The target is a DUF192 domain-containing protein from Alphaproteobacteria.

Target sequence: MKYQNRKLKFKFFLVFLGIFIYYGSFTSFASSLNKNQITIITVDGHLEHLNVEYARSEEEKSIGLMFREELDDDEGMLFIWDTDSLRQFWMKNTLINLDILFINSEYQVVHIEESAQKGSTSLISSKFPAKFVLEIKAGQSRLRNISPGAILSVKNL

Starting minibinder sequence: GQLPPYRVLSKQEELLEEELEIQMQKLFRQLSRMEKSGSATEEEMEEVQKQFKELMKQWVKVQQ

Structure prediction before any mutation:
């Protein structure tokens, strides 16, 4: 315990010198905190930008946003498979209400579960085959006018 | 996140699941503090992330 406190103090010193801003684009888990800009093109043609983590592995997709105590209005997680399939989601161990957007292999939003209740173990179905799932802070889909038919635009999958 | 395949867990599996979830939550809070404060080395953060990933694998195994 004392040993860890010494290391923490040293790192605070470097951060105050502004080095962390310079490394902000570098940090392995922070920039590769899987934060990636994606765009949702609304049915009425507006561009909604989000900064999301990617969930690709089985473990990443199973854990999702579990244990997250905060999520900014422009943050989320994009779950990625190779093919369309019916998806089953839940909110176990999830501490924030979420909007859950199901997106097919043609990049179209096909279903939105709005305001999924934190902590719920109830089944949430994609209703239609989905290749992607986007989890964002509850209310953000409505505030951004994202509805079924909107298009996911991604640059580097 | 993604719902795992349903099965009835034994009592010992339920206890393990709960312990893994507690430990994952503790590690995630630690990662969050390290990131916000900037107080940890890259190596320290990588070690905590590795531990979290290992617990994730064990948690997924309990579901199967």
């Amino acid at each position: 315990m004392k040993y860890q406190n010494r290391k923490l103090k040293f790192k605070f010193f470097l951060v105050f010198l502004g080095i962390f801003i310079y490394y902000g684009s570098f940090t392995s888990f922070a920039s590769s905190l899987n934060k990636n800009q994606i765009t949702i093109i609304t049915v009425d043609g507006h561009l909604e930008h989000l900064n999301v983590e990617y969930a690709r592995s089985e473990e990443e997709k199973s854990i999702g946003l579990m244990f997250r105590e905060e999520l900014d209005d422009d943050e989320g997680m994009l779950f990625i498979w190779d093919t369309d399939s019916l998806r089953q989601f839940w909110m176990k161990n999830t501490l924030i209400n979420l909007d859950i957007l199901f997106i097919n292999s043609e990049y179209q939003v096909v279903h939105i579960e709005e305001s999924a209740q934190k902590g719920s173990t109830s089944l949430i179905s994609s209703k239609f085959p989905a290749k992607f799932v986007l989890e964002i802070k509850a209310g953000q889909s409505r505030l951004r006018n994202i509805s079924p038919g909107a298009i996911l635009s991604v640059k580097n999958l | 996140g993604q719902l795992p395949p349903y099965r009835v867990l034994s009592k010992q599996e339920e206890l393990l699941e709960e312990e893994l979830e507690i430990q994952m939550q503790k590690l995630f809070r630690q990662l969050s503090r390290m990131e916000k404060s900037g107080s940890a080395t890259e190596e320290e953060m990588e070690e905590v992330q590795k531990q979290f990933k290992e617990l994730m694998k064990q948690w997924v195994k309990v579901q199967q």

All the structures and binding effects described here are predicted by computation, and none has been measured.

The first mutant changes the binder's Glu21 to Ile and ranks far lower than the starting design, which serves as the reference. From the first helix, the glutamate forms a salt bridge with target Lys92 and a hydrogen bond to target Asn93. An isoleucine side chain can do neither. The mutant cannot be placed reliably on the target, which suggests that these polar contacts help to locate the helix.

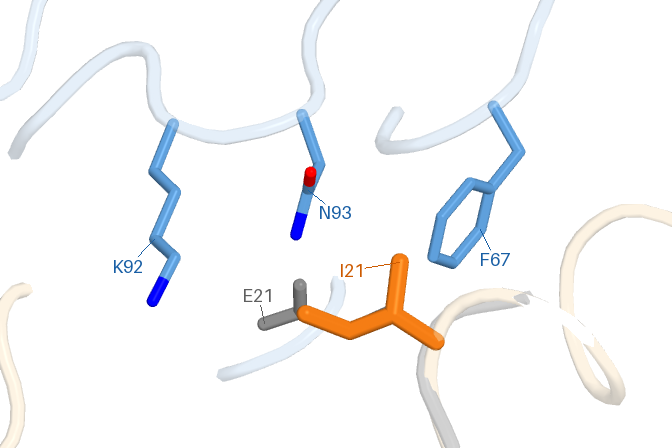
Glu21 to Ile is overlaid on the reference pose near target Phe67, Lys92 and Asn93, with the old side chain in gray, the new one in orange and target residues in blue. Only one of the repeated predictions is pictured each time, with dashes for its possible hydrogen bonds; the text goes by what most predictions agree on, which may be fewer bonds.

Combining Gly1 to Tyr, Phe28 to Ile and Ser39 to Gly leaves the ranking about the same, and the reference stands. At the tip of the binder's N-terminal tail, Gly1 makes backbone hydrogen bonds to target Trp90 and Glu135. Tyrosine gives these up and lies against target Lys61, Phe79, Trp81 and Phe89, while the binder's Gln2 moves over to target Gln88 and Trp90. The gains and losses may roughly cancel. Ile28 meets target Phe67 and Arg68 as phenylalanine does, and position 39 stays clear of the interface.

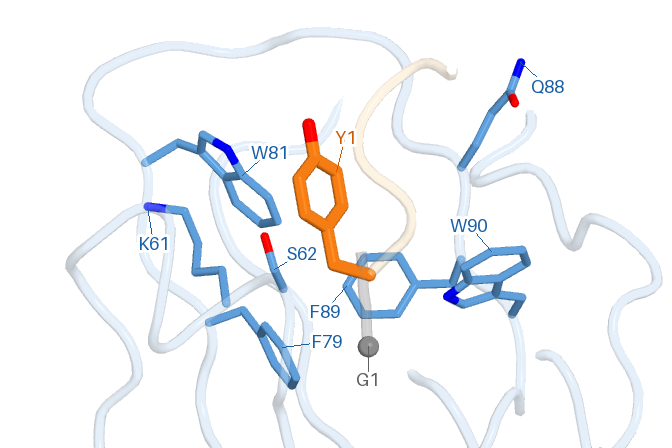
Gly1 to Tyr is shown with target Lys61, Phe79, Trp81, Phe89 and Trp90.

With Met24 to Trp, the binder is predicted to bind far more weakly, and the mutation is dropped. The flexible methionine on the first helix rests against a hydrophobic patch formed by target Ile63 and Phe67. Tryptophan is also hydrophobic, but its rigid rings probably need more room than the site offers. No dependable arrangement of the complex emerges to check this.

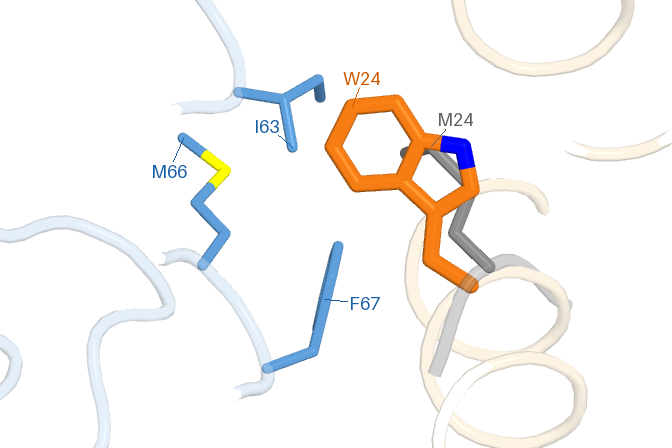
Met24 to Trp is superimposed on the reference pose beside target Ile63, Met66 and Phe67.

A mutant carrying Leu3 to Glu, Ser37 to Asp and Met56 to Tyr ranks lower and is set aside. Glu3 keeps the backbone hydrogen bond with target Gln88 and still touches Trp90, but loses leucine's contact with target Phe89. On the second helix, Tyr56 stays against target Glu59 and Ile63 and exchanges Glu60 for Ser62. Position 37 has no lasting partner. As the binder moves, its Met24 also leaves target Ile63. Poorer hydrophobic packing is a plausible cause, though no single mutation can be blamed.

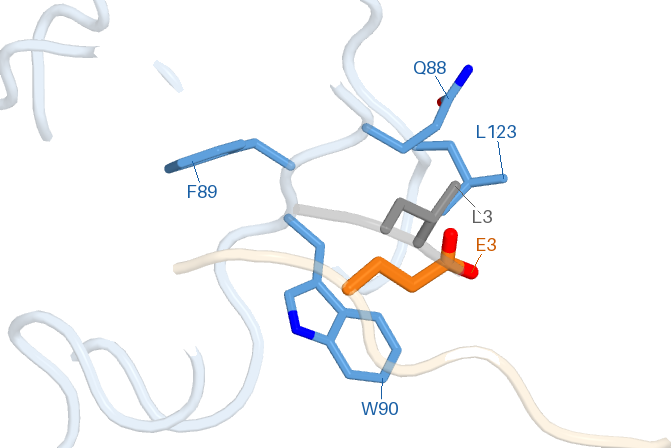
Leu3 to Glu appears with target Gln88, Phe89, Trp90 and Leu123.

Ser37 to Glu, Ala40 to Pro and Glu42 to Val together rank below the reference, which is retained. All lie around the turn between the binder's helices, where only Glu42 touches the target, at Phe26. Valine loses that contact, and the binder's Met56 parts from target Glu60. These small differences do little to explain the result, and an effect on the turn itself is possible.

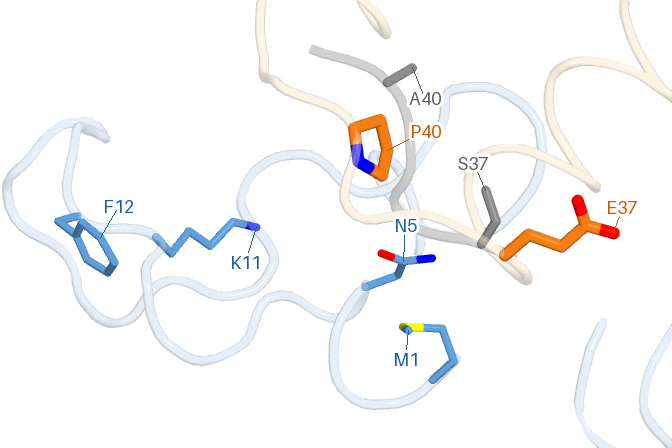
Ser37 to Glu and Ala40 to Pro are drawn with target Met1, Asn5, Lys11 and Phe12.

The mutant with Gln2 to Asp, Gln25 to Ile and Glu35 to Asp is predicted to bind much more weakly and is discarded. In the reference, Gln2 shares a backbone hydrogen bond with target Lys61 and lies against Trp81 and Phe89. The binder's Gln25 touches target Phe67, and its Glu35 touches target Leu33. A short, charged aspartate might sit poorly among the aromatic rings, but the modelled complex is too uncertain to show which change matters.

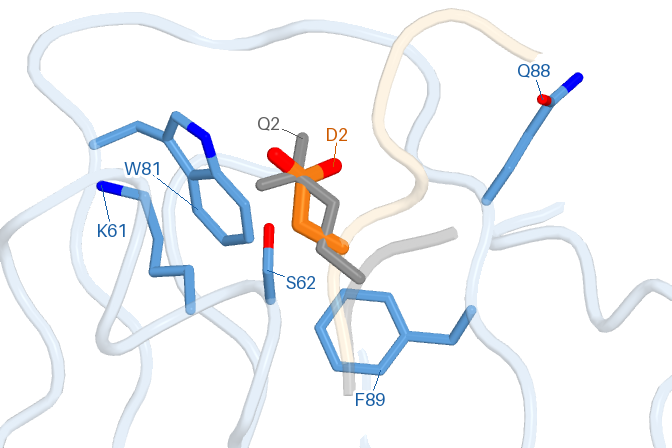
Gln2 to Asp is laid over the reference pose near target Lys61, Trp81 and Phe89.

Glu46 to His makes no appreciable difference to the ranking and is not adopted. Neither side chain at this position on the second helix has a persistent contact with the target, which fits the indifference to its charge and shape.

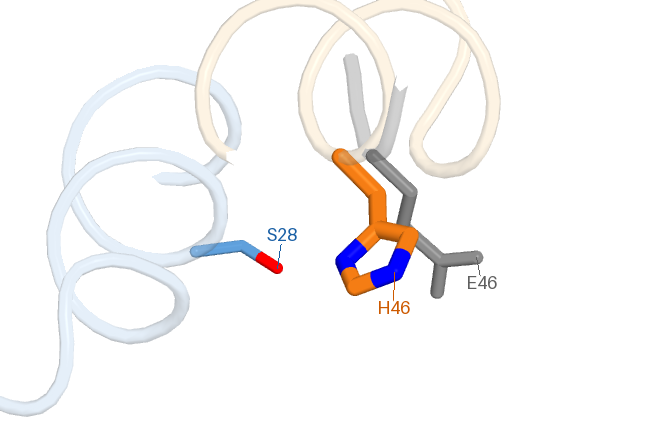
Glu46 to His is shown with target Ser28.

Gln2 to Gly ranks higher and becomes the reference. Removing the side chain gives up its contacts with target Lys61, Trp81 and Phe89, but the tail slides along the site by about one residue. Gly2 takes over the backbone hydrogen bond with target Trp90 from Gly1, which now pairs with target Leu65. The binder's Leu3 leaves target Gln88 for the place that glutamine vacates, bonding to the backbone of Lys61 and lying against Trp81 and Phe89. Glycine's small size and backbone freedom probably permit this register, which gives the aromatic rings a hydrophobic partner.

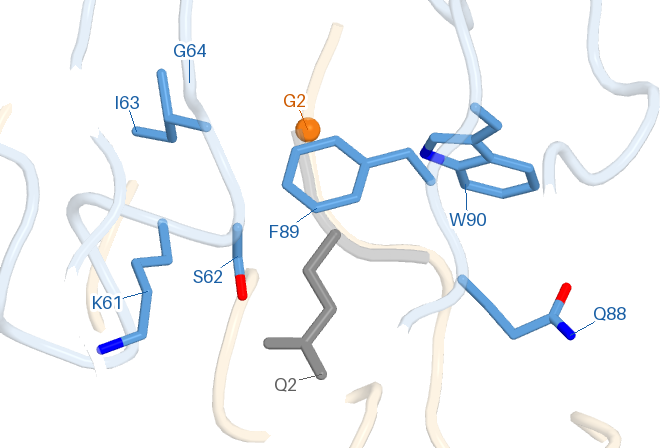
Gln2 to Gly is shown among target Lys61, Gly64, Gln88, Phe89 and Trp90.

Pro4 to Tyr, Tyr6 to His and Glu35 to Ser yield a mutant that ranks about level with the reference and does not replace it. Tyr4 retains proline's contacts with target Gln88, Phe89, Trp90 and Leu123 and, having the amide hydrogen that proline lacks, adds a backbone hydrogen bond with Gln88. Position 6 switches its hydrogen bond from target Glu58 to Gln88, while Ser35 only grazes target Ser31. The added bond evidently does not guarantee a net gain.

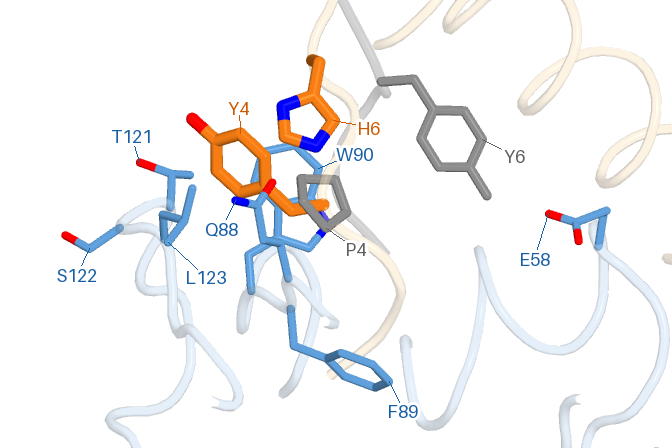
Pro4 to Tyr and Tyr6 to His are drawn with target Glu58, Gln88, Phe89, Trp90 and Leu123.

Predicted binding is essentially unchanged by Leu3 to Met with Arg29 to Tyr, so the reference stays. Methionine covers target Lys61, Trp81 and Phe89 much as leucine does, although it loses the link to Ser62. Tyr29 trades the salt bridge with target Glu69 for packing against Phe67, Glu69 and Leu95, and the binder's Met24 slips off target Ile63. Both positions appear to tolerate these substitutes, unless their effects offset each other.

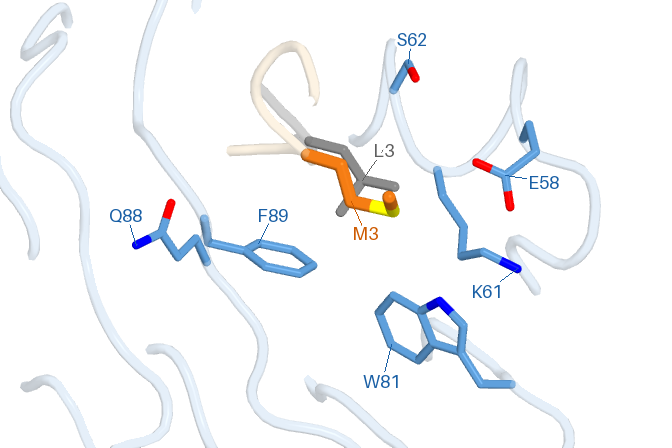
Leu3 to Met appears with target Lys61, Ser62, Trp81 and Phe89.

Pairing Glu21 to Lys with Glu42 to Asp ranks far lower, and neither is kept. Lys21 touches target Phe67 and Asn93, but the salt bridge with Lys92 and the hydrogen bond to Asn93 are gone. Position 42 loses only a faint contact with target Ile21. The charge reversal is the likelier cause, since it brings a positive group near the target's own lysine.

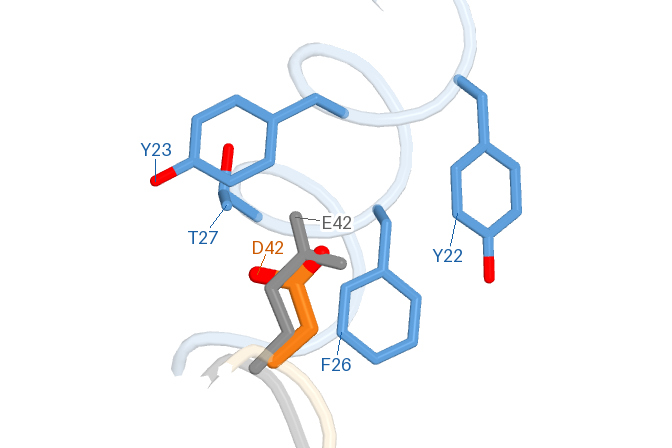
Glu42 to Asp is shown near target Tyr22, Tyr23, Phe26 and Thr27, with the reference binder overlaid on the mutant's pose.

The mutant bearing Leu3 to Phe, Glu21 to Ala and Lys36 to Gln is predicted to bind more weakly and is not carried forward. Phe3 stays near target Lys61 and Trp81, but loses both Phe89 and the backbone hydrogen bonds with Lys61 and Ser62. Ala21 hardly reaches target Phe67 and Asn93 and cannot pair with Lys92. Position 36 has no stable contact in either design. Either the disturbed tail or the missing acid could account for the decline.

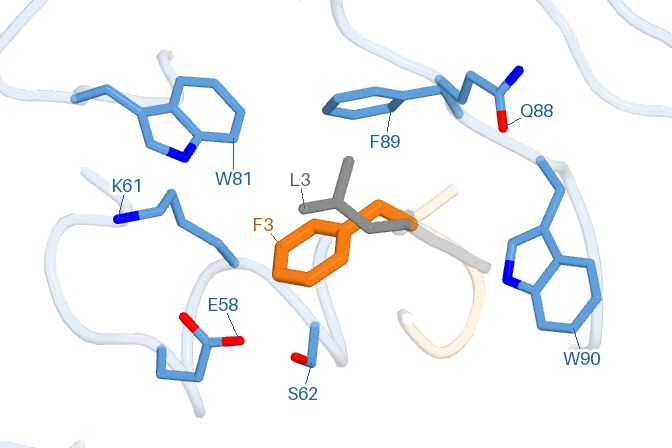
Leu3 to Phe is shown with target Glu58, Lys61, Ser62, Trp81 and Phe89.

Tyr6 to Phe together with Glu21 to Leu ranks lower, leaving the reference in place. Without its hydroxyl, position 6 loses the hydrogen bond to target Glu58. Leu21 only brushes target Met66, Phe67, Lys92 and Asn93, so it apparently gains too little packing to replace glutamate's polar bonds. A salt bridge that forms between the binder's Lys36 and target Glu70 does not make up the difference.

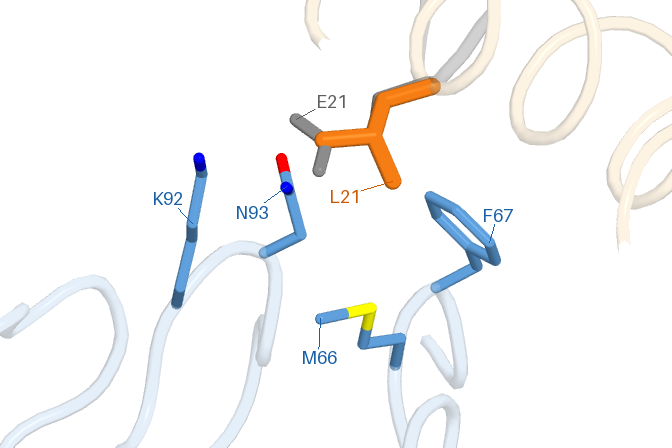
Glu21 to Leu is drawn beside target Met66, Phe67, Lys92 and Asn93.

With Pro4 to Arg, Glu18 to Gln and Phe28 to Gln, the binder is predicted to bind more tightly, and this mutant becomes the reference. Arg4 preserves proline's packing and forms the backbone hydrogen bond with target Gln88, as tyrosine does. Its long side chain also donates a hydrogen bond to the backbone of target Thr121. The binder's Tyr6 turns from target Glu58 to Gln88. Gln28 keeps the contacts with target Phe67 and Arg68, and position 18 remains off the interface. Arginine's reach is an attractive explanation, but it is not tested alone.

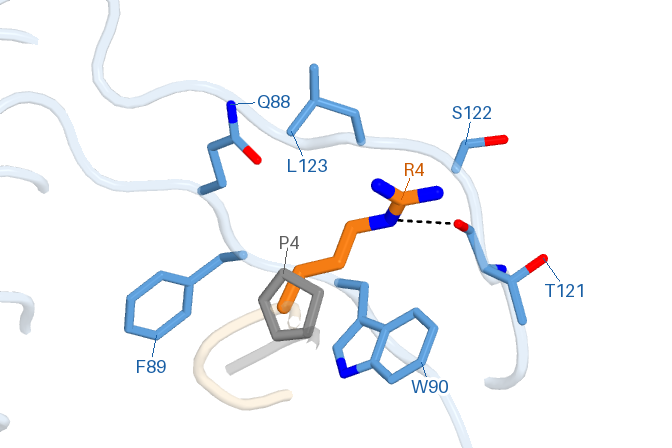
Pro4 to Arg is shown with target Gln88, Phe89, Trp90, Thr121 and Leu123.

Glu21 to Asn combined with Met24 to Leu ranks lower and is dropped. Asparagine keeps the hydrogen bond to target Asn93 but has no charge with which to pair with Lys92. Leu24 touches target Phe67 without reaching Ile63, and the binder's Phe52 loses its own contact with Phe67. Although both substitutions are conservative, each removes an interaction, and both may contribute.

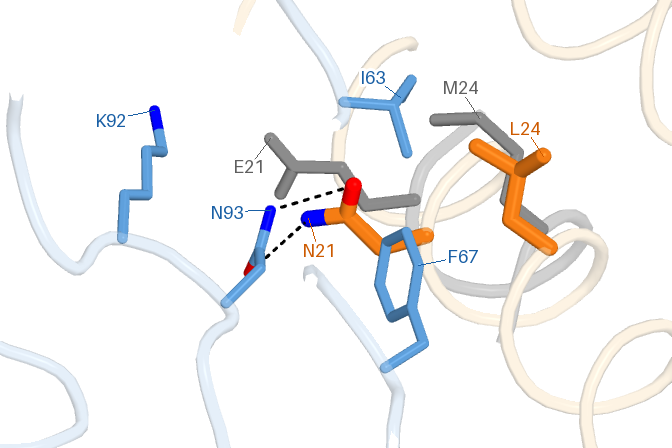
Glu21 to Asn and Met24 to Leu appear with target Ile63, Phe67, Lys92 and Asn93.

Gly1 to Ala with Gln64 to Lys, at opposite ends of the binder, ranks higher and supplies the new reference. Alanine maintains the backbone hydrogen bonds to target Leu65, Thr94 and Glu135, and its methyl group may add a little packing. At the C-terminus, lysine turns a hydrogen bond with target Glu58 into a salt bridge. A positive charge suits this acidic end of the target's helix, although the two contributions cannot be separated.

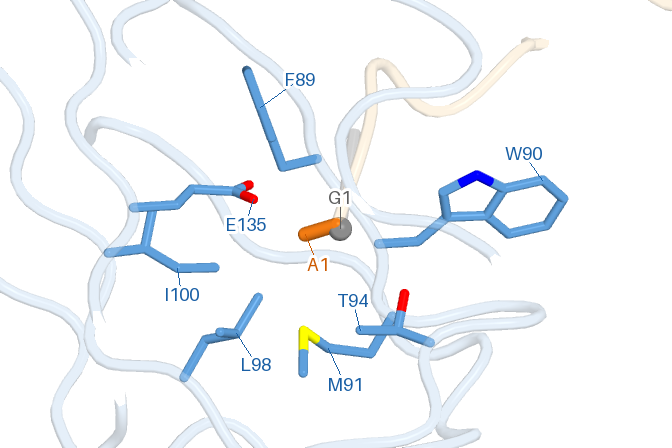
Gly1 to Ala is shown among target Trp90, Met91, Thr94, Leu98 and Glu135.

The mutant with Ser39 to Pro and Gln49 to Val is predicted to bind far more weakly and is set aside. Pro39, in the turn, gains a contact with target Tyr22, while position 49 exchanges a glancing contact with target Asn34 for one with Phe29. The losses lie farther away, as the binder's Arg4, Gln28 and Phe52 part from target Thr121, Arg68 and Ile63, respectively. Proline may constrain the turn, and valine is a poor helix former, so either could alter how the helices meet the target.

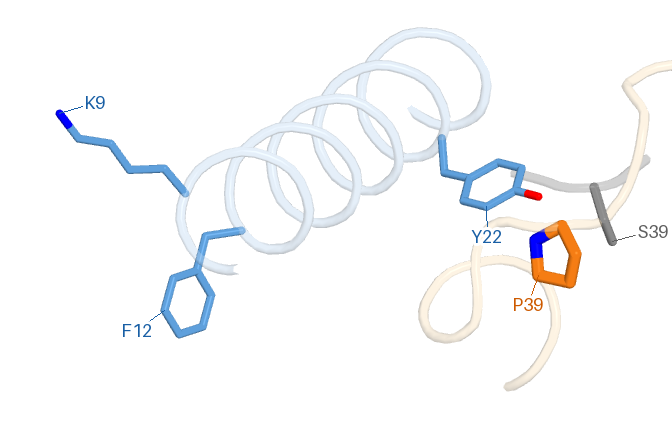
Ser39 to Pro is drawn with target Lys9, Phe12 and Tyr22.

Glu21 to Asp and Gln25 to Ala produce a mutant that ranks higher and takes over as the reference. Aspartate is shorter than glutamate, yet keeps the salt bridge with target Lys92 and the hydrogen bond to Asn93. Ala25 still touches target Phe67, and the binder's Trp59 gains a contact with target Lys92. The smaller side chains may let the helix settle more snugly while retaining its charge, but neither can be credited alone.

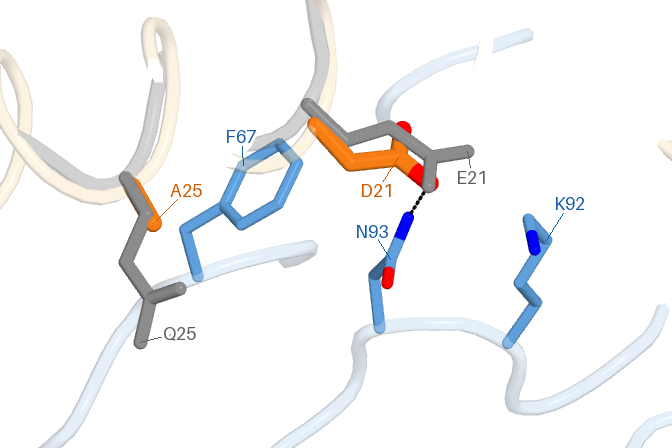
Glu21 to Asp and Gln25 to Ala are shown beside target Phe67, Lys92 and Asn93.

Asp21 to Asn, Lys36 to Gln and Lys64 to Asp together rank lower, and the reference is unchanged. Asn21 has nearly the shape of aspartate and still bonds to target Asn93, but loses the salt bridge with Lys92, a residue that the binder's Trp59 also leaves. Gln36 reduces the salt bridge with target Glu70 to a hydrogen bond. Asp64 loses contact with target Glu58, whose charge it now shares. The decline probably reflects these lost charge pairs, in unknown proportions.

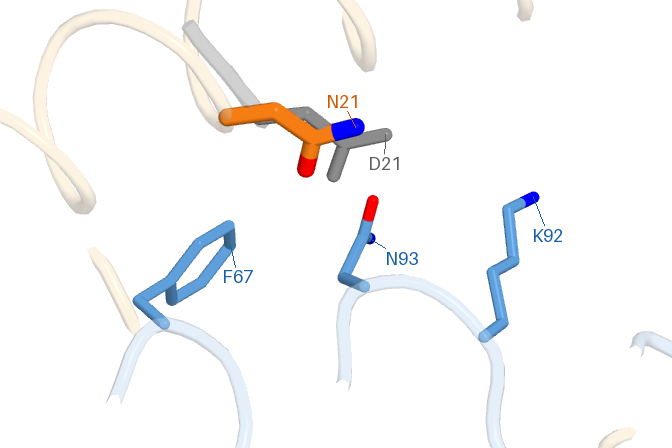
Asp21 to Asn appears with target Phe67, Lys92 and Asn93.

The best design overall is therefore the reference carrying Gly1 to Ala, Gln2 to Gly, Pro4 to Arg, Glu18 to Gln, Glu21 to Asp, Gln25 to Ala, Phe28 to Gln and Gln64 to Lys. It ranks far higher than the starting design, and its interface is predicted with confidence.

Final binder sequence: AGLRPYRVLSKQEELLEQELDIQMAKLQRQLSRMEKSGSATEEEMEEVQKQFKELMKQWVKVQK

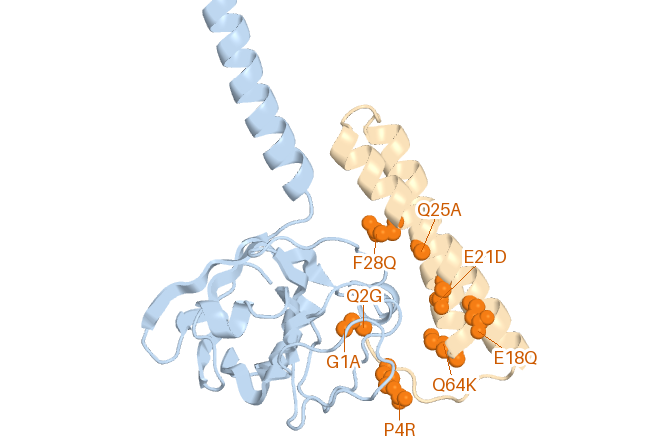
The whole final complex has the target in pale blue, the binder in pale orange and the side chains that differ from the start as orange spheres.

Against this target, the predictions favor a binder whose N-terminal tail forms backbone hydrogen bonds with target Lys61, Leu65, Gln88 and Trp90. This register goes with a small residue at binder position 1, glycine at 2, and leucine or methionine at 3 against target Trp81 and Phe89. Arginine at 4 adds a bond to target Thr121.

On the first helix, the clearest preference is for an acid at binder position 21, facing target Lys92 and Asn93, since every mutant lacking one ranks lower. Methionine at 24 joins the binder's Phe52, Met56 and Trp59 over the hydrophobic surface around target Ile63 and Phe67. Alanine suffices at 25, and position 28 need not be aromatic. At the edges, the binder's Glu17, Lys36 and Lys64 complement target Lys92, Glu70 and Glu58, respectively.

The predictions argue against a neutral or positive side chain at binder position 21 and against tryptophan at 24. More tentatively, because these changes occur only in combinations, they also disfavor glutamate or phenylalanine at 3, an acid at 64, and proline in the turn between the helices.